Designing a nanobody against an Acinetobacter DUF1311 domain-containing protein

The target is a DUF1311 domain-containing protein from Acinetobacter: MKKFLLLTLLISGGTWAELPKSKSSCQIQAQQLKFARLVALSSLCDKDENSTYGKSLSALFLKNQNKCKVSREQIDPTDEQVMNAYDELIGLPIEQQRIRCRTADKQIKAHF

The starting nanobody, numbered sequentially rather than by an antibody scheme: DVQLVESGGGLVQAGGSLRLSCAASGFTLSDYYTYWGRQAPGKGREWVSGIDEGGGNTAYASSVKGRFTISRDNAKNTLYLQMNNLKPEDTALYYCAKMDRTWSGGFWRIINPYWGQGTQVTVSS

Co-folded model of the target and the binder:
């Protein structure tokens, strides 16, 4: 009886000096890091999916998927990326945190 | 009152192993996303590993994947981190944490994070 063998692709993250393309907004890791920061900001500022910020974030995901011909899964940030971005935000002085939340809509609009 | 108390840190030689424990009180650990983070001297905090509310999904930082294992014992209300093949780069204050997570617009949003005080892990070469 022949067993069906599922070939699992293992993606090595271990290229020595994989330089990011300096101006490419479509590089997967650059998009993941950008979205990690934007997702972390939604947590800092308590912006749910119905807020102006939340709707903009969902629209930006879709815009970049279409522009760069990538799936949502490819550009979704990892837990590691989001948690590290969040840790960076809460490490800011409280006045800086307030400014980030007060200007959140402008910050995300700049990515359109 | 909510408490997270880490233990099991210490001095260990490179290549060695340690098991960290995080005893939770004042809440049921399995009702929350719980995780281990670490902070090396002079550096920011770094997420290490997390386990979801139901325990069905675990995740690891790329630097520890394959060496560290997160687990939870619901009967003891305790979170664990098994750390194998330790490296000097793993030297840090290790803390456990809990948070609420909610799905918002196709991504997780963090609500009400809480961190323990941490336990020191020192890996000598």
């Amino acid at each position: 009886m022949k067993k069906f063998l599922l070939l699992t692709l293992l993606i090595s993250g271990g290229t020595w000096a994989e330089l990011p393309k300096s101006k490419s907004s479509c590089q997967i890791q650059a998009q993941q890091l950008k979205f990690a920061r934007l997702v972390a900001l939604s947590s800092l500022c308590d912006k749910d999916e119905n807020s102006t910020y939340g709707k903009s974030l969902s629209a930006l995901f879709l815009k970049n998927q279409n522009k760069c011909k990538v799936s949502r899964e490819q550009i979704d940030p990892t837990d590691e990326q989001v948690m590290n971005a969040y840790d960076e935000l809460i490490g800011l002085p409280i006045e800086q945190q307030r400014i980030r939340c007060r200007t959140a809509d402008k910050q995300i609009k700049a990515h359109f | 009152d909510v408490q997270l108390v880490e233990s099991g840190g210490g001095l260990v030689q490179a290549g060695g192993s340690l098991r960290l424990s995080c005893a939770a009180s004042g809440f049921t650990l399995s009702d929350y996303y719980t995780y281990w983070g670490r902070q090396a001297p002079g550096k920011g905090r770094e997420w290490v590993s997390g386990i979801d509310e139901g325990g069905g999904n675990t995740a690891y930082a790329s630097s520890v994947k394959g060496r560290f294992t997160i687990s939870r014992d619901n009967a003891k209300n305790t979170l664990y981190l098994q750390m194998n093949n330790l490296k000097p780069e793993d030297t840090a204050l290790y803390y456990c944490a809990k948070m609420d997570r909610t799905w918002s617009g196709g991504f997780w949003r963090i609500i009400n994070p809480y961190w323990g005080q941490g336990t020191q892990v020192t890996v000598s070469s």

All structures and binding outcomes here are computed predictions, and none has been measured in the lab.

1. What does G54S do in the binder's CDR2? Result: The variant ties with the starting design in silico. Neither glycine nor serine makes a consistent contact with the target, which probably explains why the added hydroxyl matters so little. The starting design remains the current lead.

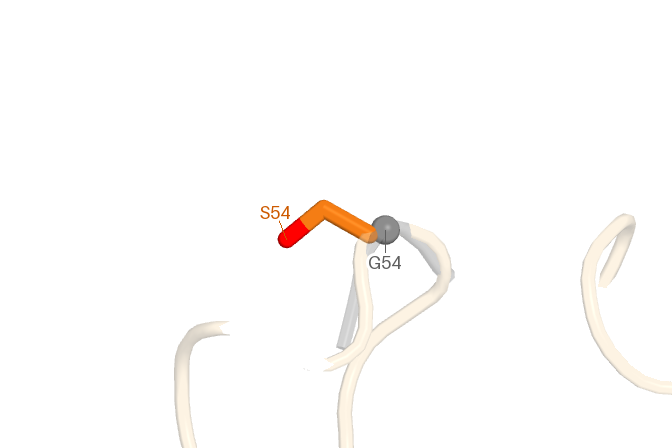
G54S with the old binder overlaid on the new pose, the old side chain gray and the new one orange; target residues, blue in other close-ups, are too distant to appear. Only one of the repeated predictions is pictured each time, with dashes for its possible hydrogen bonds; some don't hold up in repeat predictions, and the text doesn't count them.

2. How do Y35A in CDR1 and R109K in CDR3 fare together? Result: The pair underperforms in silico and is dropped. Alanine gives up the tyrosine's packing against target M83. Lysine keeps the salt bridge to target D46 and hydrogen-bonds to the K47 backbone, but loses arginine's contacts with S42 and D48. Binder W115 also leaves target I90. Reduced packing may be the cost, though neither mutation can be blamed alone.

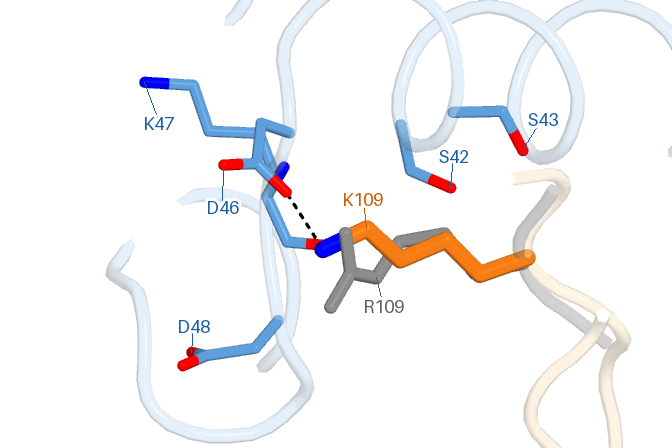
R109K beside target S42, S43, D46, K47 and D48.

3. What about I110Y and P113S, both in CDR3? Result: The calculation disfavors this variant, so the current lead stays. Binder I110 nestles against target S43, M83 and Y86. Tyrosine keeps the backbone hydrogen bond to S43 and adds one to Y86, but packs against V82 and M83, suggesting that the bulky ring sits differently. Serine at binder position 113, like proline, only grazes target Y86.

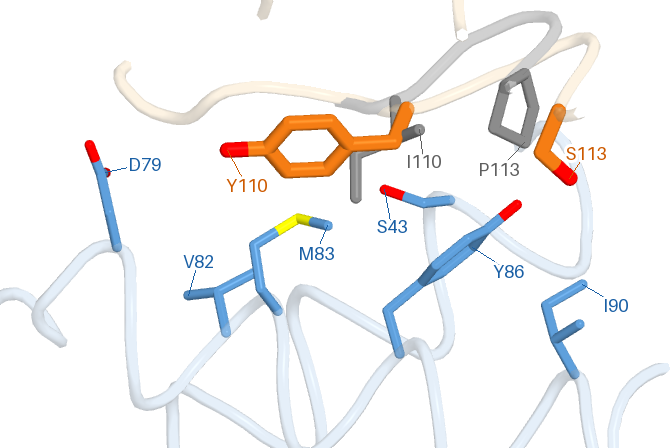
I110Y and P113S with target S43, V82, M83 and Y86.

4. How does P113M compare? Result: It outperforms the starting design in silico and becomes the current lead. Proline brushes target Y86, while the longer, flexible methionine lightly touches both M83 and Y86. Elsewhere, binder Y33 gains a hydrogen bond to target D79, and binder W115 loses target I90. Methionine may suit this hydrophobic helix face or let the loop relax, but such light contacts do not settle the reason.

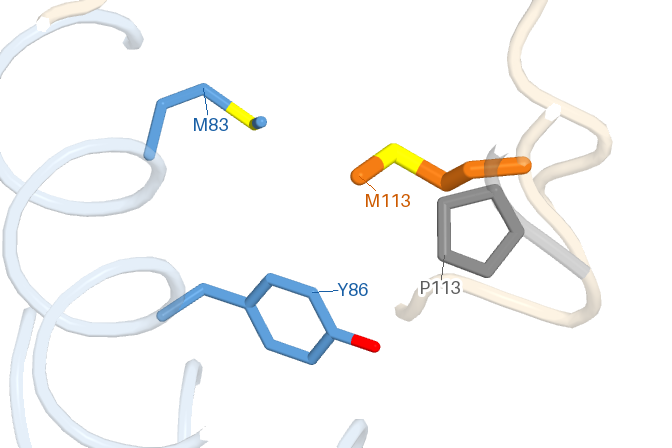
P113M near target M83 and Y86.

5. What does I110Y do as the only mutation to the current lead? Result: It is far inferior by the score and is discarded. Tyrosine again trades packing on target S43 for V82 and adds a backbone hydrogen bond to Y86. Binder Y35 and W115 gain contacts, but binder Y33 and W47 lose target D79, and binder W108 loses target V82. The ring may be too large to fit without displacing its neighbors.

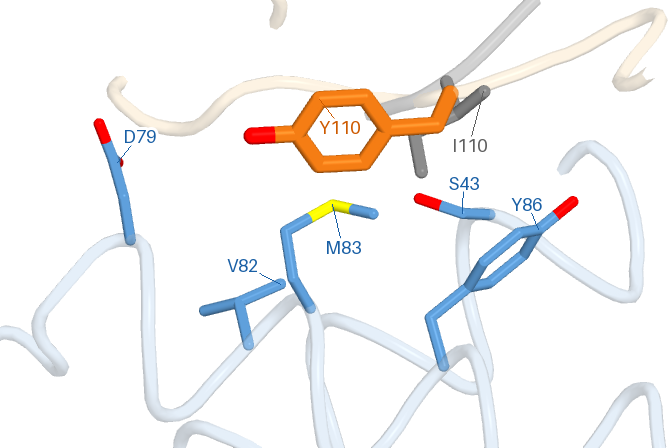
I110Y among target S43, D79, V82, M83 and Y86.

6. What follows from M99V in CDR3? Result: The calculation favors it, and the current lead now carries P113M and M99V. Valine rests against target M83, as methionine does. Binder Y33, F107 and W115 gain packing on target M83, F61 and I90, respectively, while some contacts with target E80 and E49 disappear. The shorter side chain plausibly leaves room for these aromatic residues to settle.

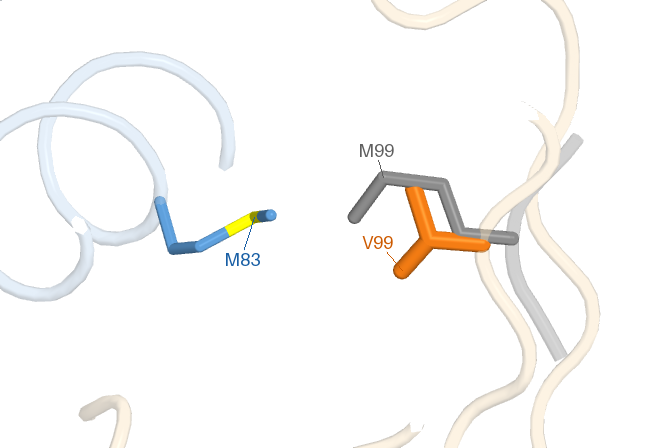
M99V next to target M83.

7. How does the CDR3 loop respond to G106Y? Result: The variant underperforms in silico and is set aside. Tyrosine preserves glycine's backbone hydrogen bond to target R72 and adds packing against S58, F61, L62 and R72, but the binder's pose shifts. The added contacts do not explain the decline. Glycine's small size or backbone freedom may be worth more here.

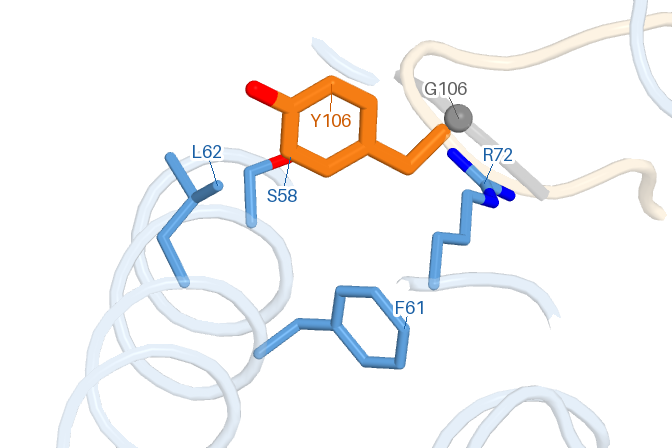
G106Y with target S58, F61, L62 and R72.

8. What happens one position along, with F107L? Result: The calculation strongly disfavors it, and the current lead stands. Phenylalanine lies against target V39, L57 and F61, whereas leucine reaches only the last two. Binder Y33 loses its hydrogen bond to target D79, and binder S104 loses its bond to the target E49 backbone. Meanwhile, binder W108 gains target V82 and M83, suggesting an unfavorable rearrangement of this version of the loop.

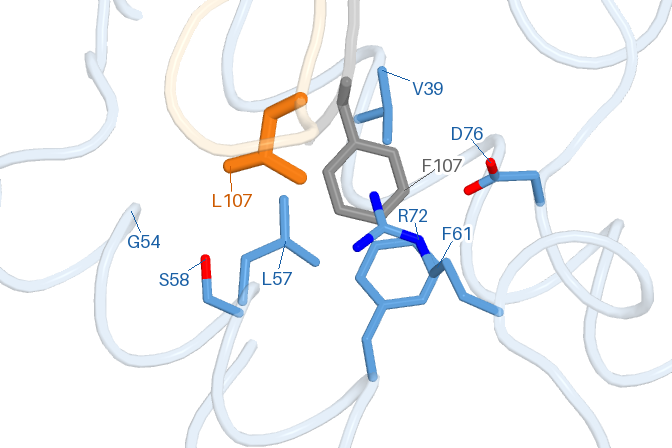
F107L with target V39, L57, F61 and nearby residues.

9. And F107I? Result: This variant underperforms by a wide margin in silico and is not kept. Isoleucine also holds target L57 and F61 but misses V39, with the same gains and losses elsewhere as leucine. With the rest of the loop unchanged, hydrophobicity alone seems insufficient to replace the ring.

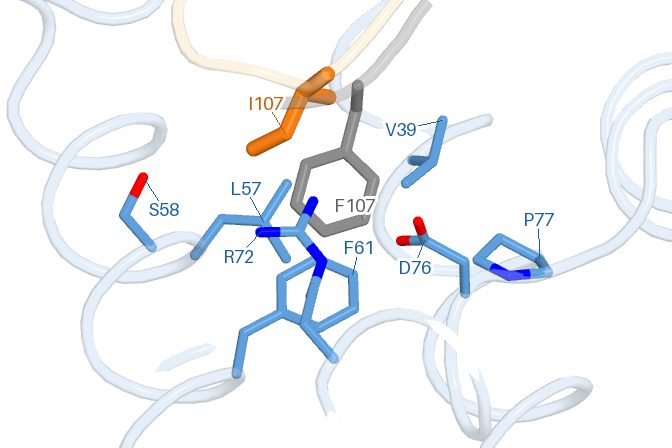
F107I with target V39, L57, F61 and their neighbors.

10. What is the effect of removing a charge with R109L? Result: The variant is level by the score, so the current lead keeps arginine. Leucine retains packing against target S42, S43 and D48, but loses K47 and the salt bridge to D46. Binder F107 also loses target F61. The salt bridge appears dispensable, perhaps because pairing charges barely repays the cost of stripping away their water.

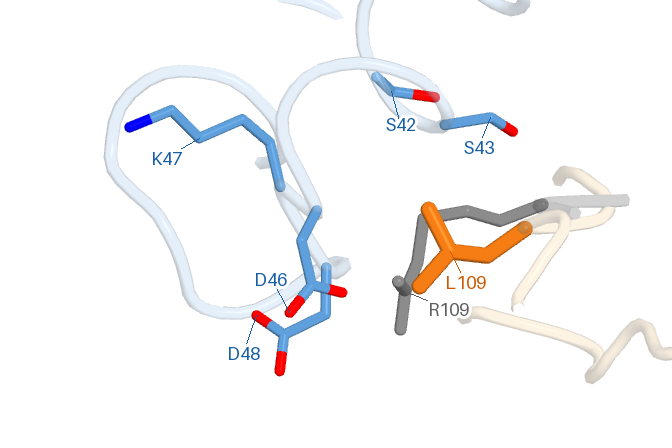
R109L beside target S42, S43, D46, K47 and D48.

11. What do two glutamines, F107Q and I110Q, do? Result: The variant is far inferior by the score and is rejected. In the current lead, these positions cover target V39, L57 and F61, and target S43, M83 and Y86. The variant cannot be placed reliably on the target, so its contacts are unknown. Polar amides probably suit these largely hydrophobic patches poorly, but their separate effects are unresolved.

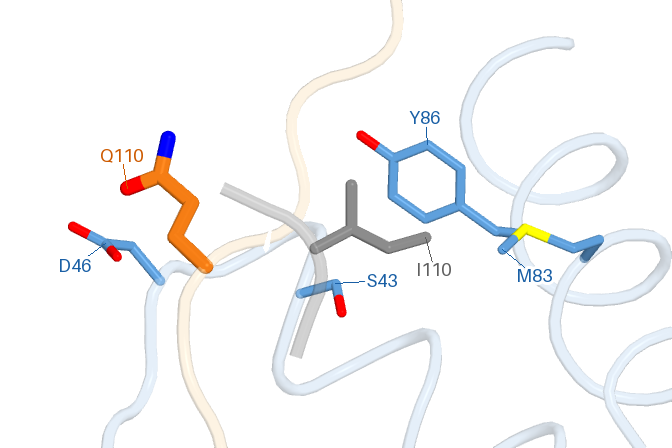
I110Q overlaid on the earlier design's pose, with target S43, D46, M83 and Y86.

12. How do W108Y and I111L in CDR3 perform? Result: The calculation has no clear preference, and the current lead is unchanged. Tryptophan only skims target V39, while tyrosine hydrogen-bonds to D79 and packs against V82 and M83. Neither residue at binder position 111 makes a lasting contact. Losses may offset the gains, since binder Y33 gives up its bond to target D79 and binder F107 leaves target V39.

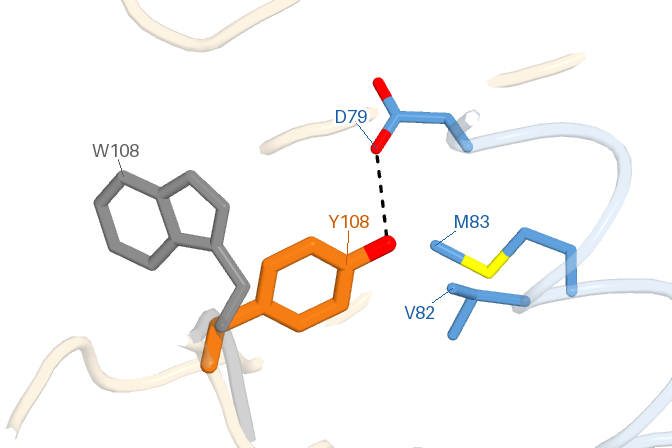
W108Y with target D79, V82 and M83.

13. What comes of combining F107L with I110Q? Result: The combination underperforms heavily in silico and goes no further. No dependable pose emerges to show what becomes of the contacts around target L57 and Y86. F107L alone already carries a large penalty, so the glutamine's share is unclear.

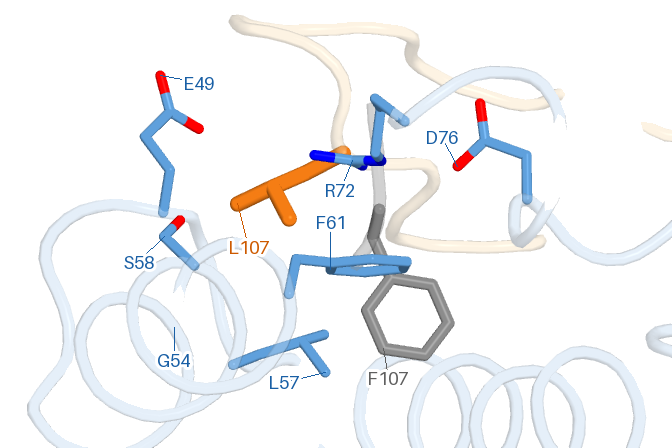
F107L with target E49, G54, L57, F61 and nearby residues.

14. Where do S104R and I110L take the design? Result: The calculation strongly disfavors them, and neither is retained. In the current lead's CDR3, S104 hydrogen-bonds to both the backbone and side chain of target E49, while binder I110 sits against target S43, M83 and Y86. The variant's placement is too uncertain to interpret. Arginine's bulk, leucine's different branching or both could be responsible.

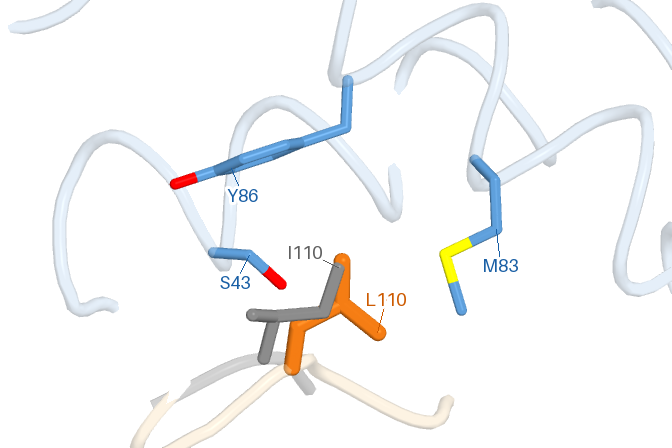
I110L with target S43, M83 and Y86.

15. What does Y33R do in CDR1? Result: It is much inferior by the score, so tyrosine stays. Tyrosine hydrogen-bonds to target D79 and packs against D79 and M83, whereas arginine offers only a salt bridge to D79. Binder V99 also loses target M83, and binder S104 loses its bonds to target E49. A complementary charge apparently cannot replace the ring's packing.

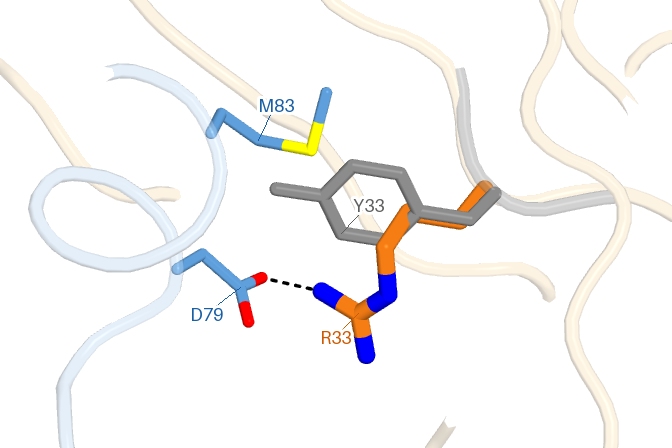
Y33R next to target D79 and M83.

16. How does S104L fare? Result: It underperforms sharply in silico and is dropped. Leucine touches target E49 but has no hydroxyl to reproduce serine's hydrogen bonds. With no other contact changes apparent, a small polar side chain seems to be what this acidic loop site needs.

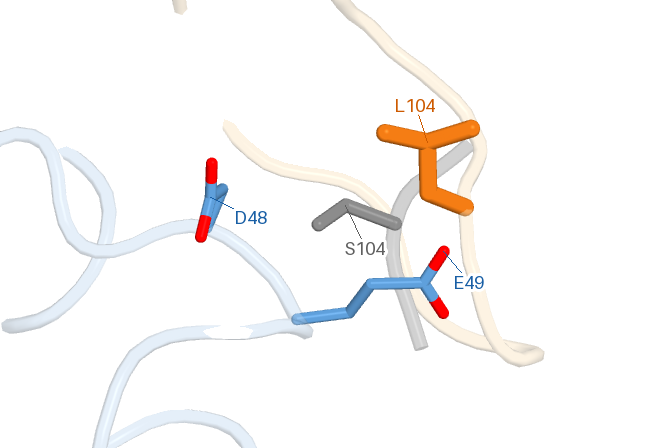
S104L beside target D48 and E49.

17. What about adding a hydroxyl with F107Y? Result: The variant roughly matches the current lead in silico and does not replace it. Tyrosine keeps target V39 and L57 but loses F61, and binder framework E46 comes near the like-charged target E80. Preserving the ring probably explains why the mutation is tolerated.

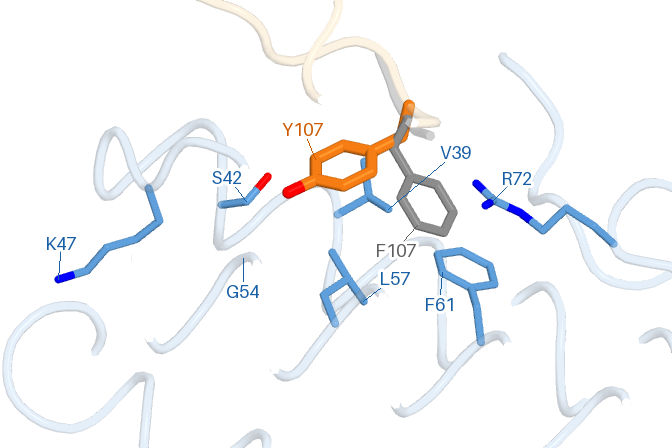
F107Y with target V39, L57, F61 and surrounding residues.

18. What happens when F107L accompanies W108Y? Result: The pair is superior by the score and becomes the current lead. Leucine keeps target L57 and F61, adds E49 and G54, and gives up V39. Binder Y108 packs against target V39, which tryptophan only brushes, and against V82. It also hydrogen-bonds to target D79 as binder Y33 loses that bond, and binder S104 releases the target E49 backbone. Since F107L alone is strongly disfavored, W108Y rescues it, plausibly by covering the surface that leucine vacates.

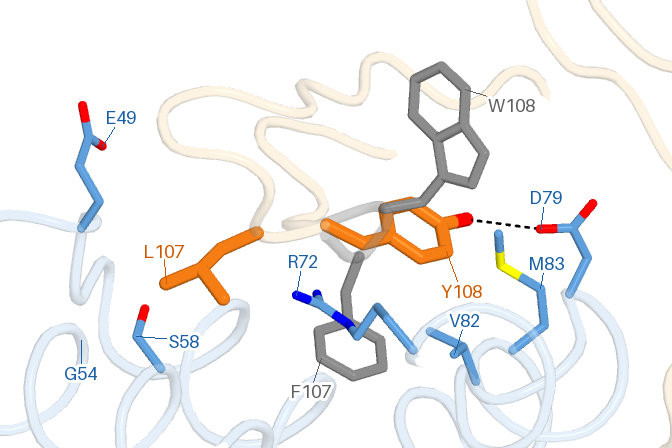
F107L and W108Y with the old binder overlaid on the new pose, near target E49, G54, D79, V82 and M83.

The best design overall carries M99V, F107L, W108Y and P113M. It far outperforms the starting nanobody in silico, and its interface is predicted with confidence.

Final sequence: DVQLVESGGGLVQAGGSLRLSCAASGFTLSDYYTYWGRQAPGKGREWVSGIDEGGGNTAYASSVKGRFTISRDNAKNTLYLQMNNLKPEDTALYYCAKVDRTWSGGLYRIINMYWGQGTQVTVSS

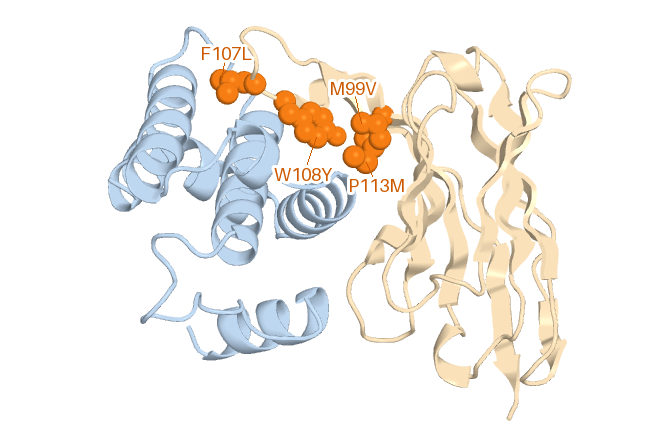
The final complex, with the target pale blue, the binder pale orange and side chains that differ from the start as orange spheres.

What does this target want from a binder? The predictions favor hydrophobic coverage of the helix bearing target M83, Y86 and I90. Binder Y33, Y35, W47, V99 and I110 gather around M83, binder I110 and M113 meet Y86, and binder W115 covers I90. Compact valine is preferred over methionine at 99, and methionine over proline at 113. The second patch, target V39, L57 and F61, calls for an aromatic residue at binder 107 or, better, leucine paired with Y108, so those positions are best designed together.

Around this packing, the favored design makes hydrogen bonds from binder S104, the G106 backbone and Y108 to target E49, R72 and D79, respectively. Binder R101 and R109 form salt bridges with target D79 and D46, although leucine serves about as well at 109. On the binder, the predictions argue against bulky residues at 104 or 106, arginine at 33, tyrosine at 110, and leucine or isoleucine at 107 while W108 remains. Every variant that replaces I110 is disfavored, mostly alongside another mutation, making isoleucine the best-supported choice there.